# Designing a minibinder against a Spiruromorpha MADF domain-containing protein

A leucine on one of the target's helices sits at the center of this site, ringed by hydrophobic side chains from the starting binder. The target is a MADF domain-containing protein from Spiruromorpha, and the binder is a helical miniprotein of 84 residues.

Target sequence: MAVRNTYTERDERLMWEHVFERLQIGDEAAYKPKGLKLWEDFEATGRTNKTASSLATHFRKAMYDHIEEAKLSMEQQLYIANQLSLPLSKRQQKT

Starting binder: PLEEFKRYNRELRKEVEAYAKRLEKEDPRLVTFALLALRYLEELREAAEKETDPKKIAEYTQKVKDLKALVKDNKRKVEAYLAQ

Predicted structure:
């Protein structure tokens, strides 16, 4: 049985780079990276064959809590963590 | 130059370690940035100890100074979050 939604390291790196880039320009969708909007924008870039729904689910389940495993520079990881670690975590726990 | 790097690196490491311990008591999910900062400080320490070029060592010291500014910004954001 073929696995159609397998995520490679390249897929995940591009997803993290997308988050980094959108945060740098102040895109509000990037501050809600578990939501759909950020990933609709990523899907529209044509860099992936994954749907926005699949991307959002994969990011939330497999990537968000594992930024230290991202194939990014340490400076990029620190920047993303500094931008995202606080409001989403508290809001997420309350909802 | 290496001794200066070690001083900046050690001072910030102590600061971030204390910060991470406080955050673990408040809300462990807030520690991600601090843990990454500690990893970065360790990587910089290892690189600086192997480096012989004083210009490169000075670049590592500047990276520690840049990280210190980022730690300050993270503390500000965390304090605002916890005050809600």
């Amino acid at each position: 049985m073929a696995v159609r939604n397998t995520y490679t390291e390249r897929d995940e790196r591009l997803m993290w780079e997308h988050v980094f880039e959108r945060l740098q320009i102040g895109d509000e969708a990037a501050y809600k990276p578990k939501g759909l909007k950020l990933w609709e924008d990523f899907e529209a870039t044509g860099r992936t064959n994954k749907t926005a729904s699949s991307l959002a689910t994969h990011f939330r389940k497999a990537m968000y809590d594992h930024i230290e495993e991202a194939k990014l520079s340490m400076e990029q990881q620190l920047y993303i963590a500094n931008q995202l670690s606080l409001p989403l975590s508290k809001r997420q726990q309350k909802t | 130059p290496l001794e200066e790097f070690k001083r900046y690196n050690r001072e910030l490491r102590k600061e971030v370690e204390a910060y991470a311990k406080r955050l673990e008591k408040e809300d462990p999910r807030l520690v991600t940035f601090a843990l990454l900062a500690l990893r970065y400080l360790e990587e910089l320490r290892e690189a600086a100890e192997k480096e012989t070029d004083p210009k490169k060592i000075a670049e590592y010291t500047q990276k520690v100074k840049d990280l210190k500014a980022l730690v300050k910004d993270n503390k500000r954001k965390v304090e605002a979050y916890l005050a809600q």

Nothing here is measured in a lab: every structure and every outcome is computed.

That leucine is the target's Leu78. It meets Phe33, Leu36 and Tyr40 from the binder's second helix, and Leu67 and Leu70 from its third. Nearby, the target's Glu75 forms a hydrogen bond with binder Tyr40 and a salt bridge with binder Lys63, while the target's Asn82 hydrogen-bonds to binder Asp73 and Asn74. Each candidate makes replacements in the running best, initially the starting binder, and is compared with it.

## 1. K77D

The K77D variant's predicted engagement with the target fades sharply. Lys77, on the binder's third helix, only grazes the target's Asn82, Gln83 and Leu86, and aspartate still brushes Asn82 and Leu86. The clearer losses lie elsewhere: binder Leu70 leaves target Leu78, and binder Asp73 loses its hydrogen bond to Asn82. A new negative charge one turn from Asp73 may unsettle this stretch of helix. Lys77 stays.

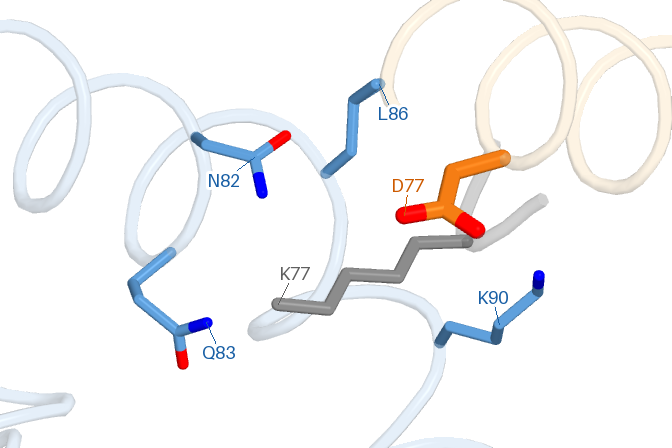
K77D near the target's Asn82, Gln83, Leu86 and Lys90, with the old side chain in gray, the new one in orange and target residues in blue. Dashes in these pictures mark polar contacts in a single prediction; the text follows the consensus of the predictions, so the two can differ.

## 2. Y40D

Y40D yields a binder predicted to grip the target far less firmly than the running best. Tyr40, on the second helix, lies against the target's Met74 and Leu78 and hydrogen-bonds to Glu75. With aspartate, the complex cannot be placed reliably, so its contacts are unknown. A short acid plausibly covers the hydrophobic pair poorly and repels Glu75. The replacement is dropped.

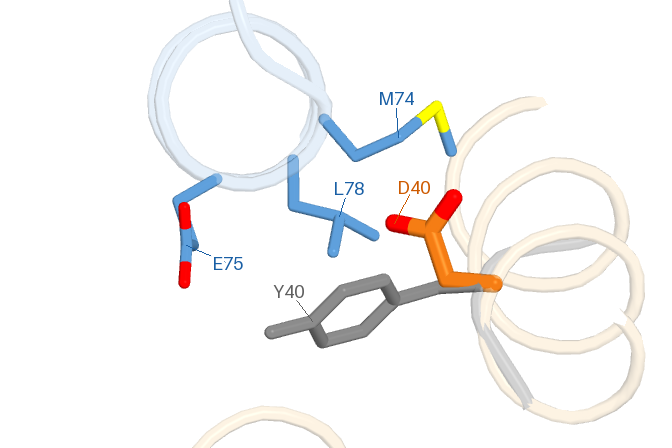
Y40D, with the variant laid onto the earlier design's pose, beside the target's Met74, Glu75 and Leu78.

## 3. L36R

In the computational screen, L36R is predicted to weaken binding greatly. The binder's Leu36 nestles against the target's Glu68, Gln77 and Leu78. Arginine forms a salt bridge with Glu68 and touches Ile67, but gives up Gln77 and Leu78. The ion pair apparently cannot repay the lost hydrophobic fit at the center of the site, and Leu36 is retained.

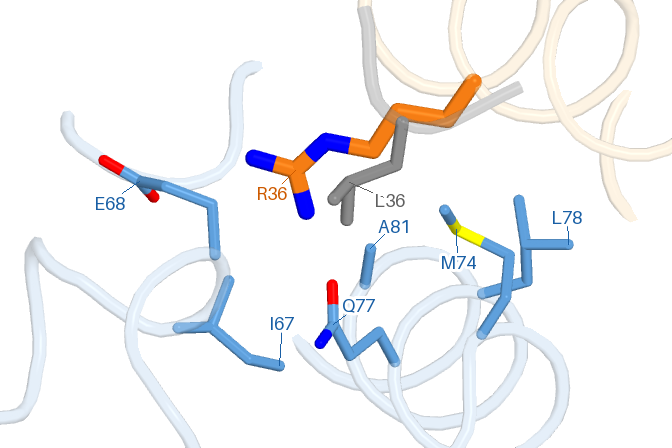
L36R among the target's Ile67, Glu68, Met74, Gln77, Leu78 and Ala81.

## 4. T32K

According to the structural model, T32K increases binding to the target. Thr32, a turn before Leu36 on the binder's second helix, hardly reaches the target's Ile67 and Ala81. The longer lysine forms a salt bridge with Glu68 and a hydrogen bond to the backbone of Asp65. Glu68 thus gains a positive partner while Leu36 stays in place, which probably explains the benefit. This candidate becomes the running best.

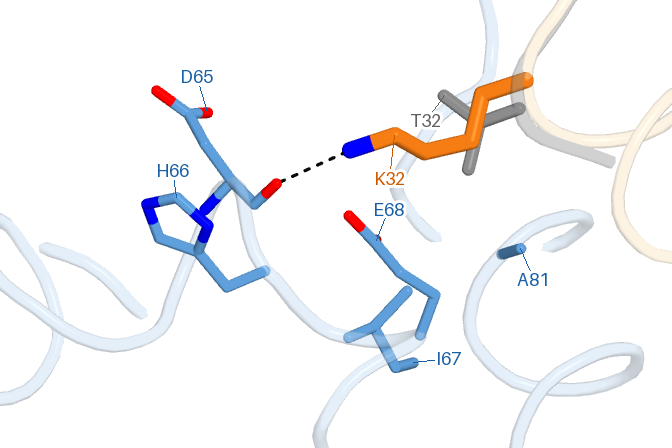
T32K beside the target's Asp65, His66, Ile67, Glu68 and Ala81.

## 5. A37V and Y40R

The form of the binder carrying A37V and Y40R is expected to grip the target much less tightly. At binder position 37, valine skims the target's Leu78 just as alanine does. At position 40, arginine keeps contact with Met74 but loses tyrosine's contacts with Leu78 and Glu75, and forms no salt bridge in return. Losing the ring is a plausible cause, although the paired replacements cannot be separated. Neither is kept.

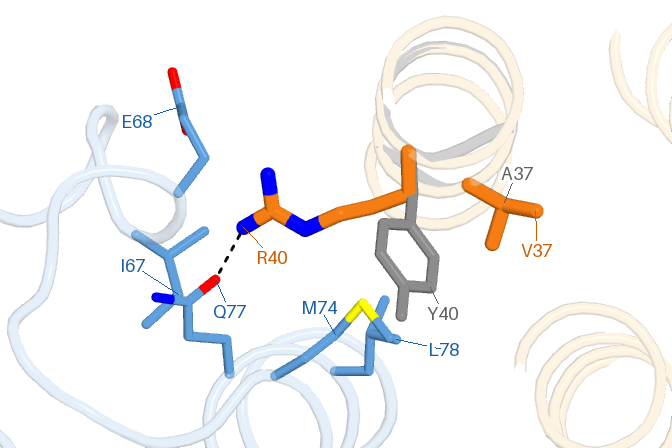
A37V and Y40R, with the old binder laid onto the new pose, near the target's Ile67, Glu68, Met74, Gln77 and Leu78.

## 6. L82A

It seems from the prediction that the L82A variant binds about as strongly as the running best. Leu82, near the end of the binder's third helix, makes only glancing contact with the target's Lys90, and alanine has no consistent partner. The position appears to contribute little, and the running best is unchanged.

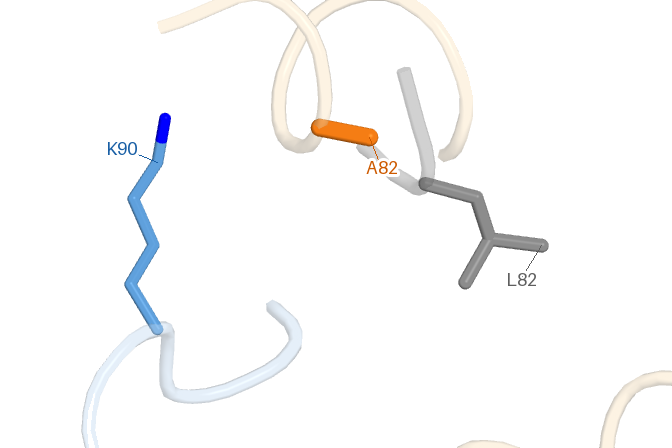
L82A near the target's Lys90.

## 7. E24K and Y81L

With E24K and Y81L, the binder's modelled engagement with the target intensifies. On the first helix, Glu24 has no stable target contact, whereas lysine just reaches Thr95. On the third, Tyr81 rests against the target's Pro87, Ser89 and Lys90, whereas leucine merely brushes Ser85.

The target's loop also meets the binder differently: binder Leu30 loses Pro87, but Val31 gains Leu88, and Lys32 gains Pro87 and Leu88. The benefit may come from this closer fit to the second helix, though neither replacement can be credited alone. Both are carried forward.

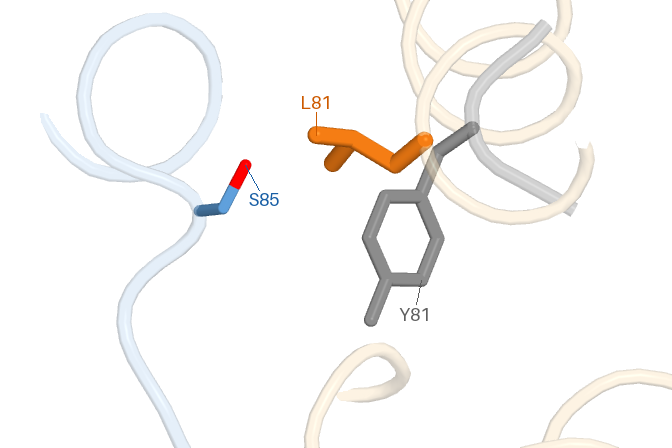
Y81L, with the old binder laid onto the new pose, beside the target's Ser85.

## 8. K32R

K32R yields a binder that, in the model, grips the target far less firmly than the running best. Binder Lys32 now pairs with the target's Glu68, hydrogen-bonds to Gln92 and to the backbones of Asp65 and Pro87, and lies along Leu86, Pro87 and Leu88. Arginine preserves most of this but loses the bond to Gln92, while binder Leu36 loses Met74 and Gln77. The broader guanidinium group may fit this junction poorly and shift the neighboring packing. Lysine stays.

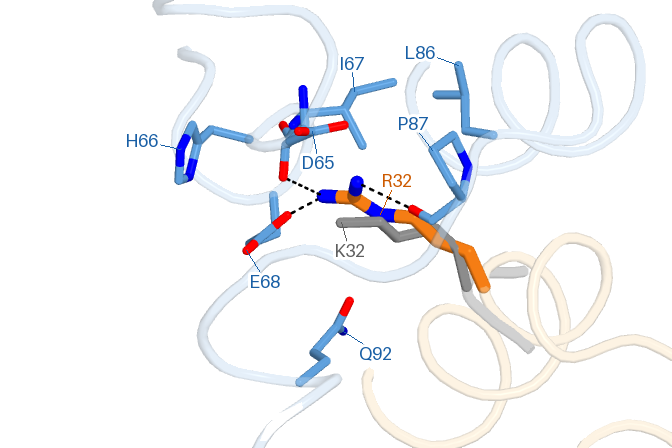
K32R among the target's Asp65, His66, Ile67, Glu68, Leu86, Pro87 and Gln92.

## 9. L67Y

The screen predicts that L67Y weakens binding substantially. Leu67, on the binder's third helix, touches the target's Leu78. Tyrosine keeps that contact and adds packing and a hydrogen bond with Glu75. However, binder Lys32 loses its bond to Gln92, and Leu36 separates from Met74 and Gln77. The larger ring may wedge the surfaces apart, costing more than it gains. Leu67 is retained.

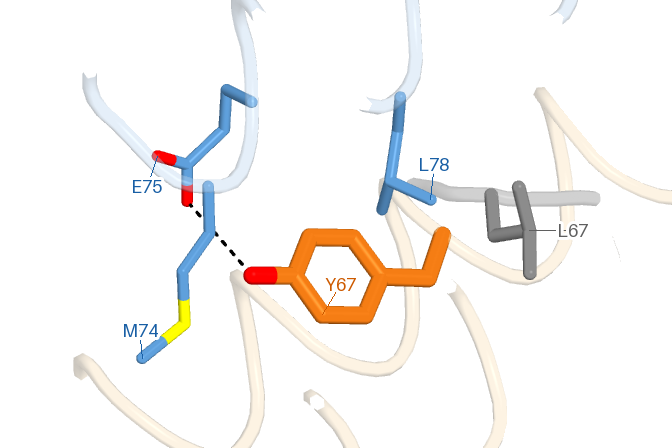
L67Y beside the target's Met74, Glu75 and Leu78.

## 10. K32T

According to the structural model, K32T decreases binding to the target. Restoring threonine removes the binder's salt bridge to Glu68, its hydrogen bonds from this position and its close fit along the loop, leaving faint contacts with the target's Ile67, Ala81 and Leu86. This supports the value of lysine's reach and charge, and Lys32 stays. The contacts alone do not explain why arginine fares worse than threonine.

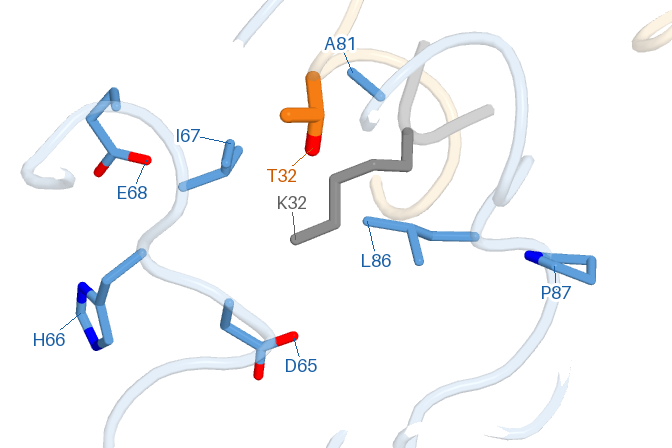
K32T near the target's Asp65, His66, Ile67, Glu68, Ala81, Leu86 and Pro87.

## 11. V31A

The V31A form of the binder is predicted to grip the target more tightly. Both valine and alanine at this second-helix position touch the target's Leu88, so the contacts do not account for the gain. Alanine favors helices more than the branched valine does, and its small size may let the loop settle more comfortably. This candidate becomes the running best.

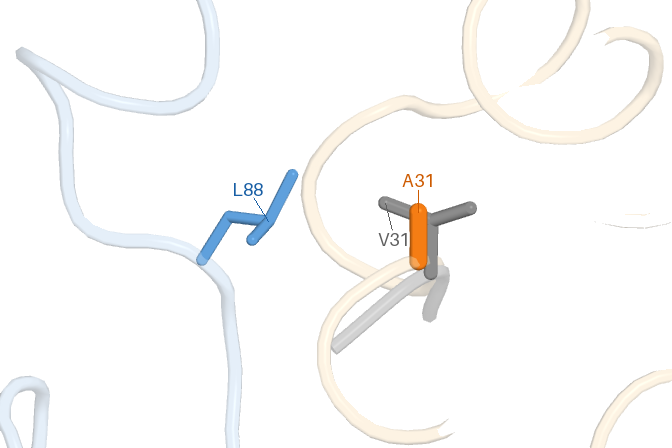
V31A against the target's Leu88.

## 12. N74V

Computationally, the N74V variant seems to bind far less strongly than the running best. Asn74, on the binder's third helix, hydrogen-bonds to the target's Asn82. Valine touches Asn82 but has no polar group to bond with it. Across the interface, binder Leu36 loses Gln77 and Leu78, and Arg39 loses Met74. The amide pairing may help hold the binder in register, and Asn74 is kept.

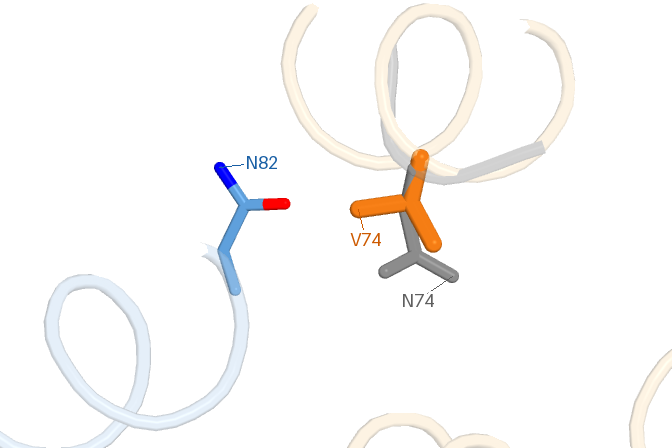
N74V, with the old binder laid onto the new pose, beside the target's Asn82.

## 13. A37Q and R39K

With A37Q and R39K, predicted engagement with the target falls steeply. In the running best, binder Ala37 sits at the fringe of the target's Leu78, and Arg39 leans on Met74. The variant has no dependable modelled pose, so new contacts cannot be read. Glutamine might crowd the center, or lysine might cover Met74 less well, but the pair leaves this unresolved. Both replacements are dropped.

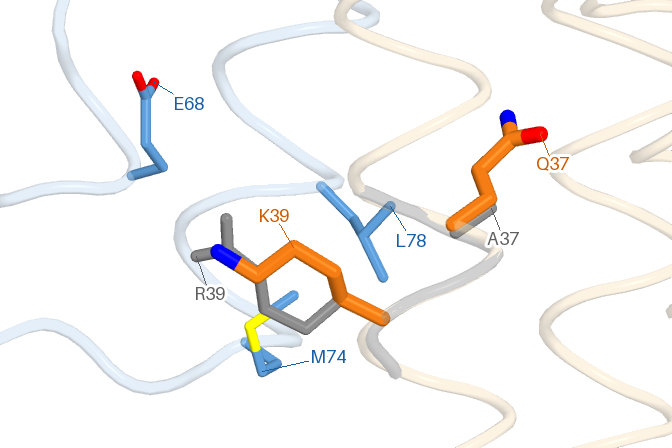
A37Q and R39K, with the variant laid onto the earlier design's pose, near the target's Glu68, Met74 and Leu78.

## 14. N74H

N74H yields a binder expected to grip the target much less firmly than the running best. Histidine is polar, yet like valine it touches the target's Asn82 without forming asparagine's hydrogen bond. Binder Arg29 also loses its backbone hydrogen bond with target Leu88, and Lys32 loses contact with that leucine. The position seems to need the size and geometry of asparagine's amide, which stays.

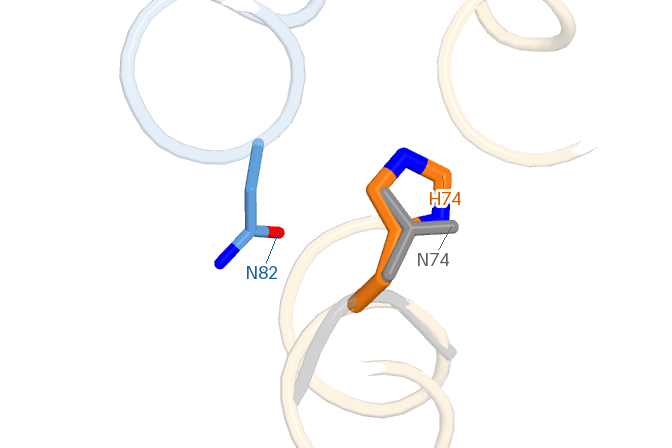
N74H beside the target's Asn82.

## 15. L35P

In the screen, L35P is predicted to weaken binding severely. The binder's Leu35 lies against the target's Leu88, while proline makes no lasting contact. Binder Arg29 and Lys32 lose their holds on Leu88 as well. Proline lacks the backbone NH that a helix needs, so it probably distorts the second helix besides removing a hydrophobic contact. Leu35 is retained.

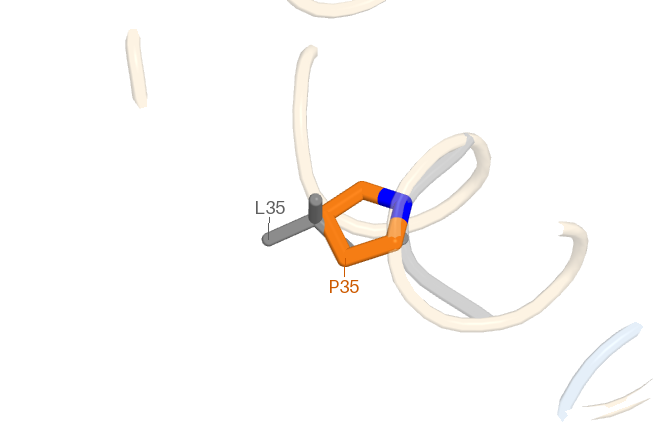
L35P, with the old binder laid onto the new pose and no target residue close enough to be drawn.

## 16. Y40H

According to the structural model, Y40H leaves binding essentially unaffected. Histidine at this binder position still covers the target's Met74 and Leu78, although it loses tyrosine's contact and hydrogen bond with Glu75. Alongside the aspartate and arginine candidates, this suggests that a ring over the hydrophobic pair matters more than the hydrogen bond. With no gain, Tyr40 stays.

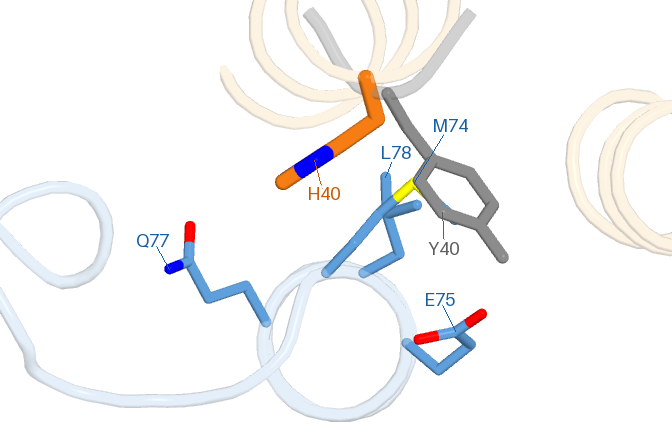
Y40H beside the target's Met74, Glu75, Gln77 and Leu78.

## The resulting design

The overall best is candidate 11, which carries E24K, V31A, T32K and Y81L. It is predicted to bind far better than the starting binder, and its interface is modelled with confidence.

Final binder: PLEEFKRYNRELRKEVEAYAKRLKKEDPRLAKFALLALRYLEELREAAEKETDPKKIAEYTQKVKDLKALVKDNKRKVEALLAQ

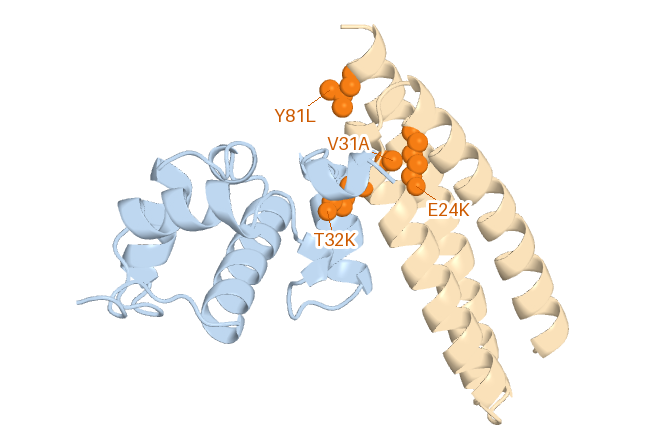
The whole final complex, with the target in pale blue, the binder in pale orange and the side chains that differ from the start as orange spheres.

## What this target wants

The predictions favor hydrophobic cover for the target's Leu78, supplied by binder Phe33, Leu36, Tyr40, Leu67 and Leu70. Leucine suits positions 36 and 67, and position 40 takes a ring, either tyrosine or histidine, that also covers Met74.

Around that center, they favor well-matched polar partners. Lysine at binder position 32 links the target's Glu68 and the Asp65 backbone with Gln92 and the loop from Leu86 to Leu88. Asparagine at binder position 74 bonds to Asn82. Binder Asp73 and Lys63, neither of them varied, pair with Asn82 and Glu75 respectively. The target's Leu88 is best met by a small alanine at position 31, leucine at 35 and the backbone of Arg29.

The predictions argue against charged side chains at binder positions 36 and 40, aspartate at 77, arginine at 32, a bulky ring at 67, valine or histidine at 74, and proline within the second helix. A new salt bridge or hydrogen bond is a poor trade here when it disturbs the packing around the target's Leu78.